Side-chain preferences of a minibinder against a plant peroxiredoxin

This site on a peroxiredoxin from Pentapetalae asks a binder to satisfy several kinds of chemistry at once. Nonpolar side chains lie among acidic, basic and neutral polar groups, spread across helices, strands and loops. A partner has to cover the greasy parts without burying polar groups that it cannot pair.

The target sequence is: MPGLTIGDSVPNLEVETTHGVIKLHDYIDTWTILFSHPGDFTPVCTTELGKMAAHAPEFAKRGVKLLGLSCDDVSSHAEWVKDIEAYTPGCKVTYPIIADPQRELIKILNMVDPDEKDSSGHNVPSRALHIVGADKRIKLSFLYPASTGRNMDEVVRVLDSLERSSKNKIATPANWKPGEDVVISPSVSDKEAKKLFPQGFKTVDLPSNKGYLRFTNVDH

The starting minibinder, 67 residues long, is: KRKFRSAIDYLRIWMREYKKWEREFRRKYGEDADADPDNPLLIKALKEFEKEFLEKFGSFIYGDNHQ

The predicted pose of the binder on its target:
Amino acid sequence: MPGLTIGDSVPNLEVETTHGVIKLHDYIDTWTILFSHPGDFTPVCTTELGKMAAHAPEFAKRGVKLLGLSCDDVSSHAEWVKDIEAYTPGCKVTYPIIADPQRELIKILNMVDPDEKDSSGHNVPSRALHIVGADKRIKLSFLYPASTGRNMDEVVRVLDSLERSSKNKIATPANWKPGEDVVISPSVSDKEAKKLFPQGFKTVDLPSNKGYLRFTNVDH
Amino acid sequence: KRKFRSAIDYLRIWMREYKKWEREFRRKYGEDADADPDNPLLIKALKEFEKEFLEKFGSFIYGDNHQ
Repeated sequence: MPGLTIGDSVPNLEVETTHGVIKLHDYIDTWTILFSHPGDFTPVCTTELGKMAAHAPEFAKRGVKLLGLSCDDVSSHAEWVKDIEAYTPGCKVTYPIIADPQRELIKILNMVDPDEKDSSGHNVPSRALHIVGADKRIKLSFLYPASTGRNMDEVVRVLDSLERSSKNKIATPANWKPGEDVVISPSVSDKEAKKLFPQGFKTVDLPSNKGYLRFTNVDH
Repeated sequence: KRKFRSAIDYLRIWMREYKKWEREFRRKYGEDADADPDNPLLIKALKEFEKEFLEKFGSFIYGDNHQ
């Protein structure tokens, strides 16, 4: 059975963290980023969790919670946080980090790296990241290999995309940044679009003469 | 109280029951009723589903399946 993916509901697991035992549904009461790292006291992971801590104000502005995970125990996480904070001056790791020493949670959460083992030959987490809504459903996932550090600016950008598409019948086009135009859902007729987007929209002239590419702005 | 043999066994049961609930929720309230993850009706209904699931199947506590 494959682990959880986009559209799946995260079950209400009771897990051990650096902040004590939590129930996931109690913690995930808003947009929550659940992200894994291959191992404590490793270089790329240290830079990633440091950047996550540095972005805390951007996540807080958006009402977004953070929740880390690896297969190291809570004692390891607590000691490692000191290195993260030293590397990232002025930032504190205020989010809990789940301990999954039995590697059970990485199986559920689709976080097993198929190509990496620790020194004892056990599976380690990938650089996975799930954006979970208050409804406990995975809305977006990153699945990165050990060699590629995640970009926290991109995490913020896709959070903004998810927020707008959850509230409006739109999608963000390729390379979209906040403030730029969005495209109206194909399911919305021109008649309905005039009601939903009184600010107006522009239909692109295409060789097919089909009017499916319609831009509006939901930020202005 | 039911003890799950593995996290994967727990996940399999959760996904089965959640899919049943999801279909019924959408049938009752509309196919788009769960589009906004902050919808209070959705959040309330999900809390009720969670209570019913716990009563019927029990909980999964990390470590209980090591025996």

All structures and binding effects described here are predicted by computation, and none is measured in a laboratory. The designs form a ranked series of variants, each made from and compared with the incumbent, meaning the best design up to that point.

Design 1 makes the edit L11->A in the binder's first helix, and is expected to be a much stronger binder than the start. Leucine rests against target M1, L4, P11 and I108, and alanine keeps all of these except L4. Nearby, binder I8 gains contact with target E104 and I108 and a backbone hydrogen bond to E104, while binder A7 leaves target I108 and binder W14 leaves target S9. The smaller side chain probably lets the helix settle more favorably against the target. This design becomes the incumbent.

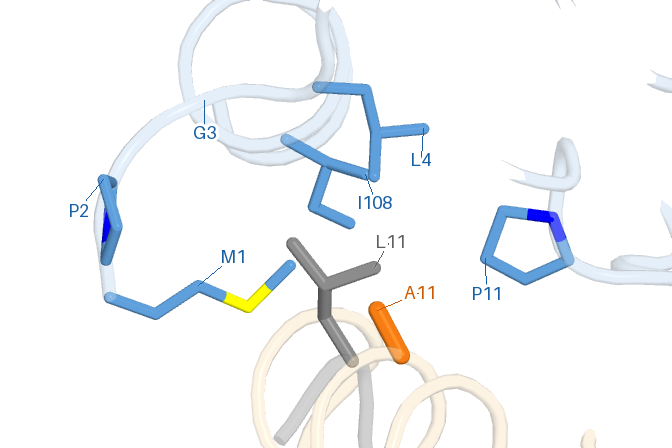
L11->A among target M1, L4, P11 and I108, with the old side chain in gray, the new one in orange and target residues in blue. Here and below, any dashes link polar atoms that lie close in one sampled model; the text counts only contacts that most of the models share.

Design 2 carries A35->K in the loop between the binder's helices, and predicted binding is about the same. Alanine has no consistent partner, and lysine only grazes target S165, S166, N168 and K169. None of these offers a negative charge for the lysine to pair with. The incumbent stays.

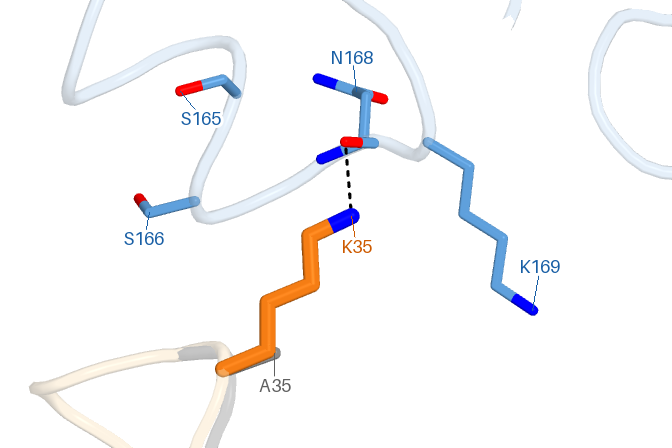
A35->K beside target S165, S166, N168 and K169.

In design 3, I8->V in the first helix has a negative predicted effect. Valine preserves the backbone hydrogen bond to target E104 and the contacts with target E104 and I108, but it falls short of target K107, which isoleucine reaches in the incumbent. Isoleucine's extra carbon seems to help cover this target helix, and I8 is retained.

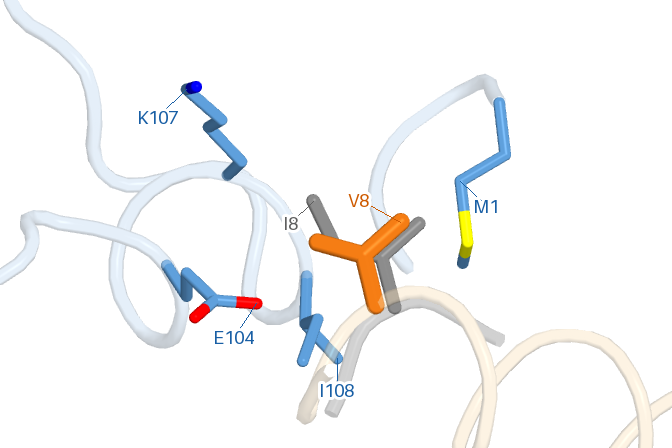
I8->V with target M1, E104, K107 and I108.

Design 4, D36->N in the connecting loop, leaves expected binding essentially unchanged. The aspartate's salt bridge to target K167 gives way to a glancing contact with target S166, and binder D38 loses its bridge to K167 too. These charge pairs apparently add little, as is common where water competes for them. The edit is not kept.

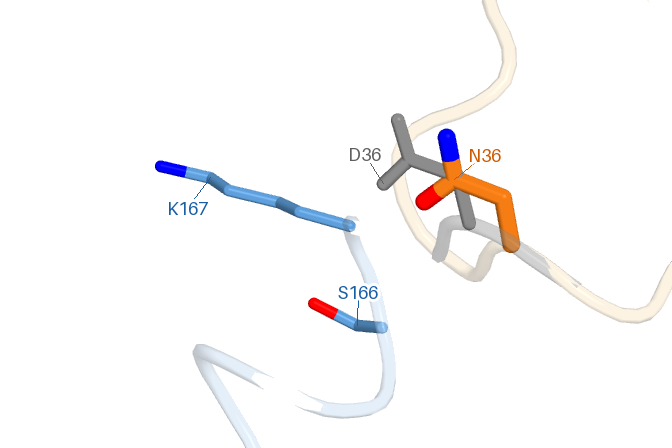
D36->N near target S166 and K167.

Design 5 places L54->E in the second helix, and the predicted effect is positive. Leucine makes no lasting contact with the target, whereas glutamate forms a salt bridge with K23 on a target strand. Backbone hydrogen bonds also appear from binder D34 to target R137 and from binder P37 to target D135. The likely benefit is that an idle position now complements a target charge, though the loop contacts may contribute. The new incumbent is L11->A/L54->E.

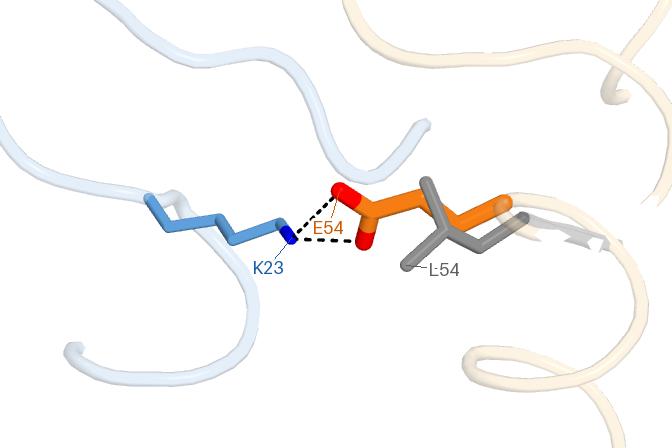
L54->E and target K23.

With L46->F in the second helix, design 6 is expected to be a weaker binder. Leucine lies against target D135 and K136, and the aromatic ring keeps K136 but trades D135 for target H25. Farther away, binder S6 and I8 lose their hydrogen bonds to target E104, and binder W14 shifts from target N12 toward S9. The bulkier ring may disturb how the whole binder sits, so L46 stays.

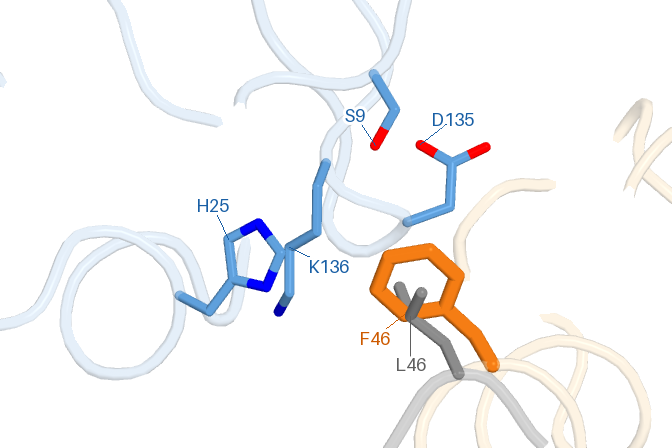
L46->F with target S9, H25, D135 and K136.

Design 7 introduces N65->Q in the binder's C-terminal tail, with a neutral predicted effect. Asparagine has no regular target contact, and the longer amide merely brushes target Q102. The chemistry hardly changes, and the incumbent stands.

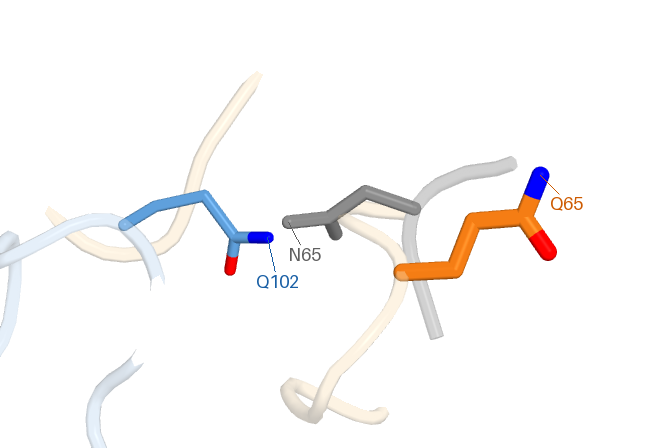
N65->Q near target Q102.

For design 8, L46->K, the predicted effect is negative. Lysine gives up leucine's packing against target D135 and K136, retaining only a faint touch on D135 and forming no salt bridge with it. Binder Y10 also loses contact with target P11 and N12. A nearby acid does not guarantee a useful charge pair, and nonpolar packing seems to be worth more here. The edit is dropped.

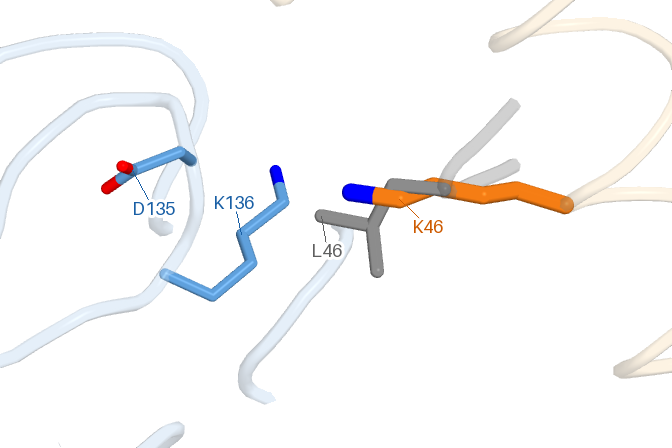
L46->K beside target D135 and K136.

Design 9 has E31->D in the connecting loop and is expected to bind about as well as the incumbent. Neither acid engages the target consistently, so shortening the side chain while keeping its charge alters little at the interface. E31 remains.

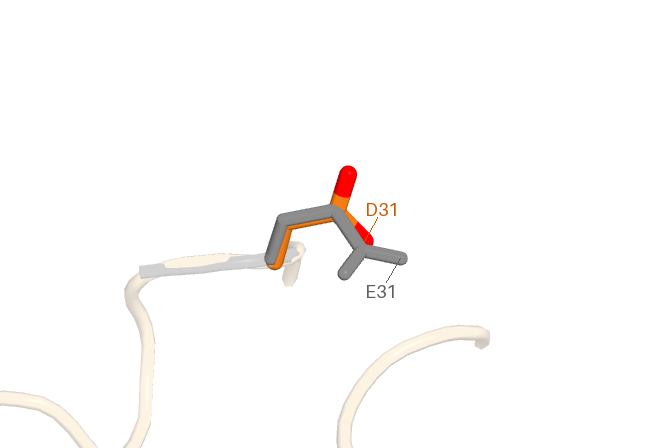
E31->D, with no target residue close enough to be drawn.

Design 10, L46->M, is expected to be a weaker binder. Methionine still meets target K136 but loses D135, as does binder I43. New contacts from binder M15 to target D8 and from binder F60 to target L13 apparently do not compensate. Since methionine is also nonpolar and similar in size, the result suggests that leucine's branched shape matters. The incumbent is unchanged.

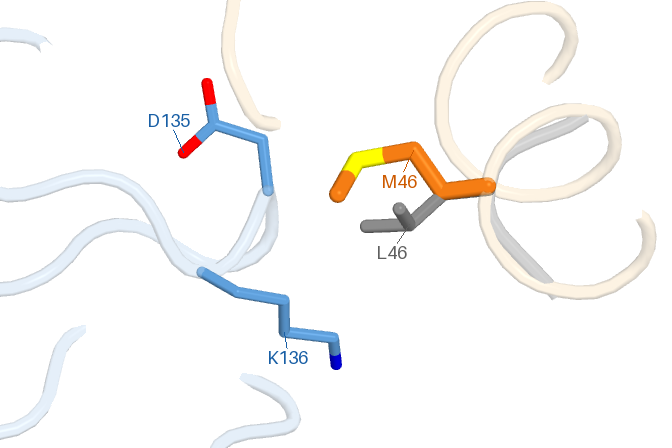
L46->M beside target D135 and K136.

Design 11 makes the edit E50->N in the second helix, and is expected to be a stronger binder. Glutamate leans on target H25 and hydrogen bonds to it, while asparagine keeps such a bond and lies against target N12. Binder W14, L46 and I61 gain packing with target S9, H25 and V21 respectively, although binder Y10 loses packing with target P11 and N12, and W14 loses a hydrogen bond to S9. A shorter, neutral amide plausibly satisfies the histidine without the cost of partly burying a charge. The incumbent is now L11->A/E50->N/L54->E.

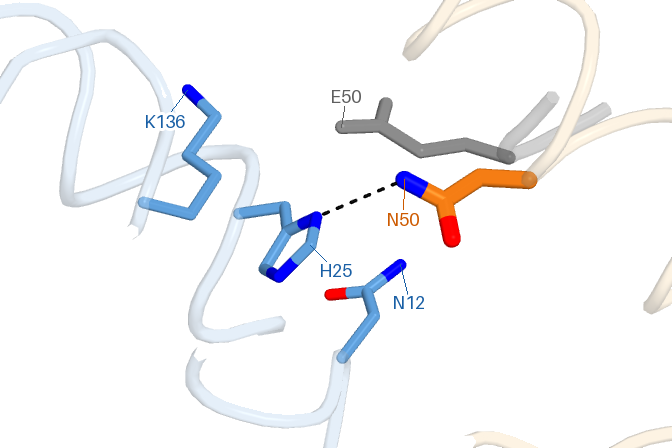
E50->N with target N12, H25 and K136.

In design 12, A7->I in the first helix makes no appreciable difference to predicted binding. Alanine contacts target E104, and isoleucine extends that reach to target L13 and L105. However, binder positions 6, 7 and 8 all lose their hydrogen bonds to E104. The nonpolar gain and polar loss may cancel, and A7 is kept.

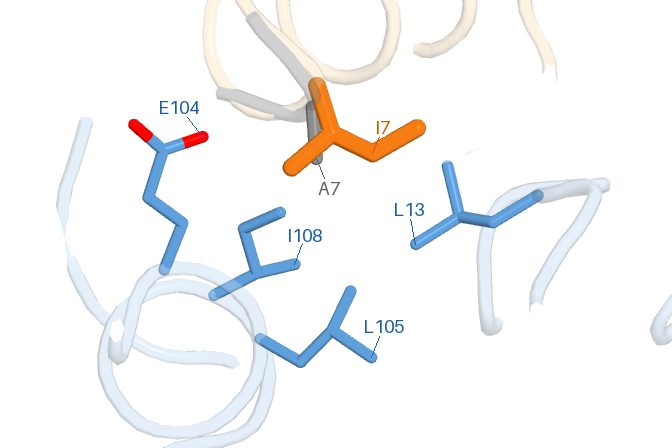
A7->I among target L13, E104, L105 and I108.

Design 13 carries L46->N, and its predicted effect is negative. In this incumbent, leucine sits against target H25 and K136, while asparagine holds neither and only skims target D135. Binder Y62 also loses its backbone pairing with target E16. Taken with phenylalanine, lysine and methionine, this suggests that the position needs leucine's combination of size, shape and nonpolar character. L46 is retained.

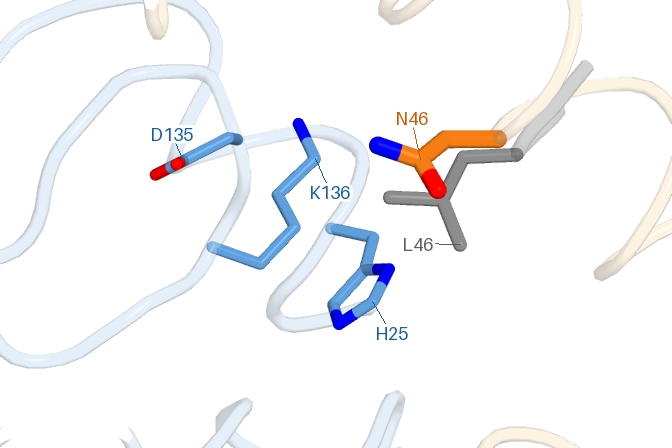
L46->N with target H25, D135 and K136.

Design 14 puts S59->Q in the loop after the second helix, and expected binding stays level. Serine scarcely reaches target E14, whereas glutamine lies against it and forms a hydrogen bond. The close approach between the like charges of binder E54 and target E14 also disappears. These changes look favorable, so the contacts do not explain the flat result. The edit is not carried forward.

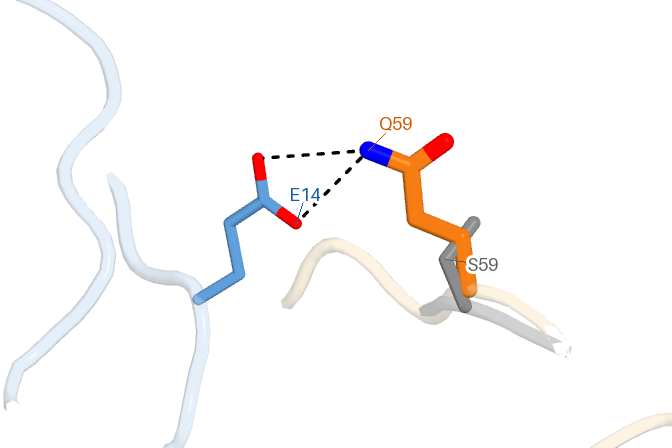
S59->Q and target E14.

Design 15, Y62->F in the C-terminal tail, is expected to be a much weaker binder. Tyrosine nestles among target V15, D100, P101, Q102, E104 and L105 and hydrogen bonds to D100 and Q102, while its backbone pairs with target E14 and E16. Phenylalanine is left with only fleeting contact to E14 and E16, and binder S6 and I8 lose their hydrogen bonds to target E104. The residues differ only by a hydroxyl, so that group probably anchors the ring and, through it, the tail. Y62 stays.

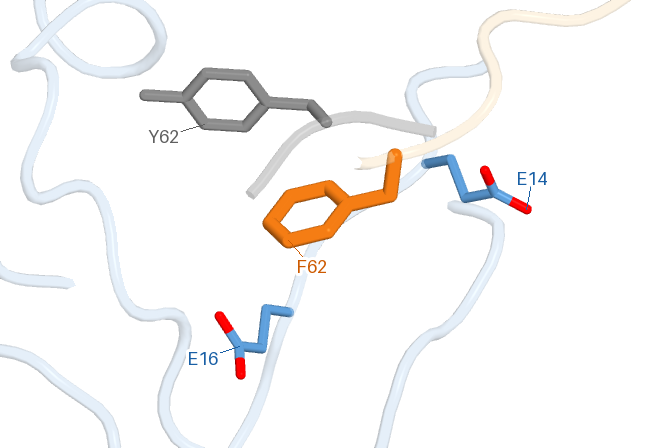
Y62->F near target E14 and E16, with the old binder laid onto the new pose.

For design 16, D64->N in the tail, the predicted effect is neutral. Aspartate has a marginal contact with target E16, and asparagine instead rests on target P101. Neither removing the charge nor meeting the proline appears to count for much, and the incumbent holds.

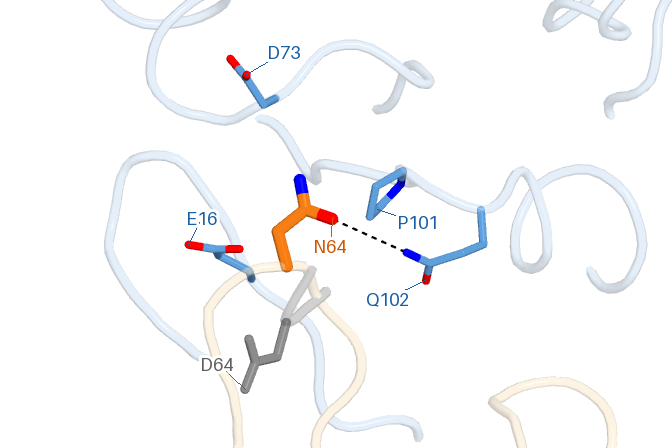
D64->N with target E16, D73, P101 and Q102.

Design 17 makes the edit R12->E in the first helix, with no real change in expected binding. Both side chains lie against target M1, and glutamate adds a hydrogen bond to its backbone. Tolerance of a charge reversal suggests that the sign of the charge matters little here, perhaps because chain ends tend to be mobile. R12 is kept.

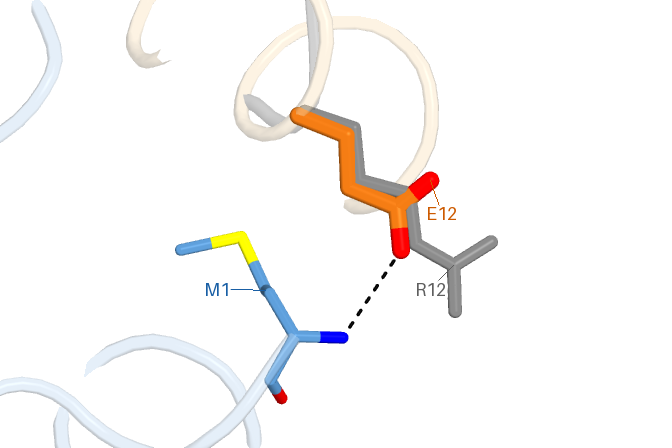
R12->E and target M1.

The best design overall is design 11, L11->A/E50->N/L54->E. It is expected to be a much stronger binder than the start, and its interface is predicted with confidence.

Its sequence is: KRKFRSAIDYARIWMREYKKWEREFRRKYGEDADADPDNPLLIKALKEFNKEFEEKFGSFIYGDNHQ

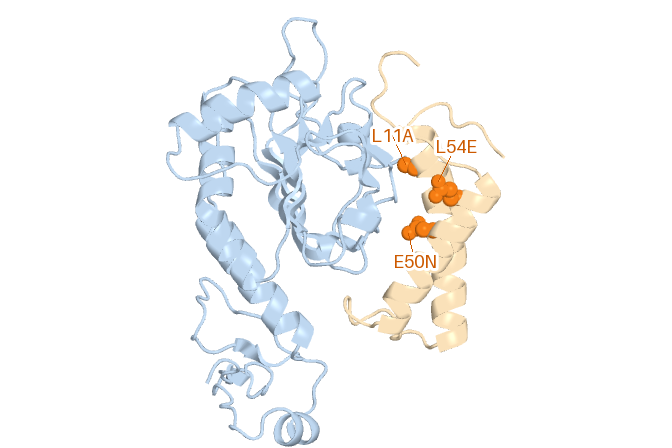
The whole final complex, with the target in pale blue, the binder in pale orange and the side chains of L11->A/E50->N/L54->E as orange spheres.

Against this target, the predictions favor a first helix with small alanine at binder position 11, facing target M1, P11 and I108, and isoleucine at position 8, with binder residues 6 to 8 hydrogen bonding to target E104. On the second helix they favor leucine at 46 against target H25 and K136, a short neutral amide at 50 for target N12 and H25, and an acid at 54 for target K23. In the tail they strongly favor tyrosine at 62, with hydrogen bonds to target D100 and Q102. The modelled interface also includes binder W14 against target S9, P11, N12 and H25, and binder Y18, E22 and D34 around target R137, though no edit tests these positions.

The predictions disfavor removing the hydroxyl at binder position 62, the bulk of leucine at 11, shortening isoleucine at 8, and replacing leucine at 46 with an aromatic, unbranched, charged or polar side chain of the kinds tried. They are indifferent to the edits tried at binder positions 7, 12, 31, 35, 36, 59, 64 and 65, several of which add contacts, so a new contact alone is not enough to expect a stronger binder.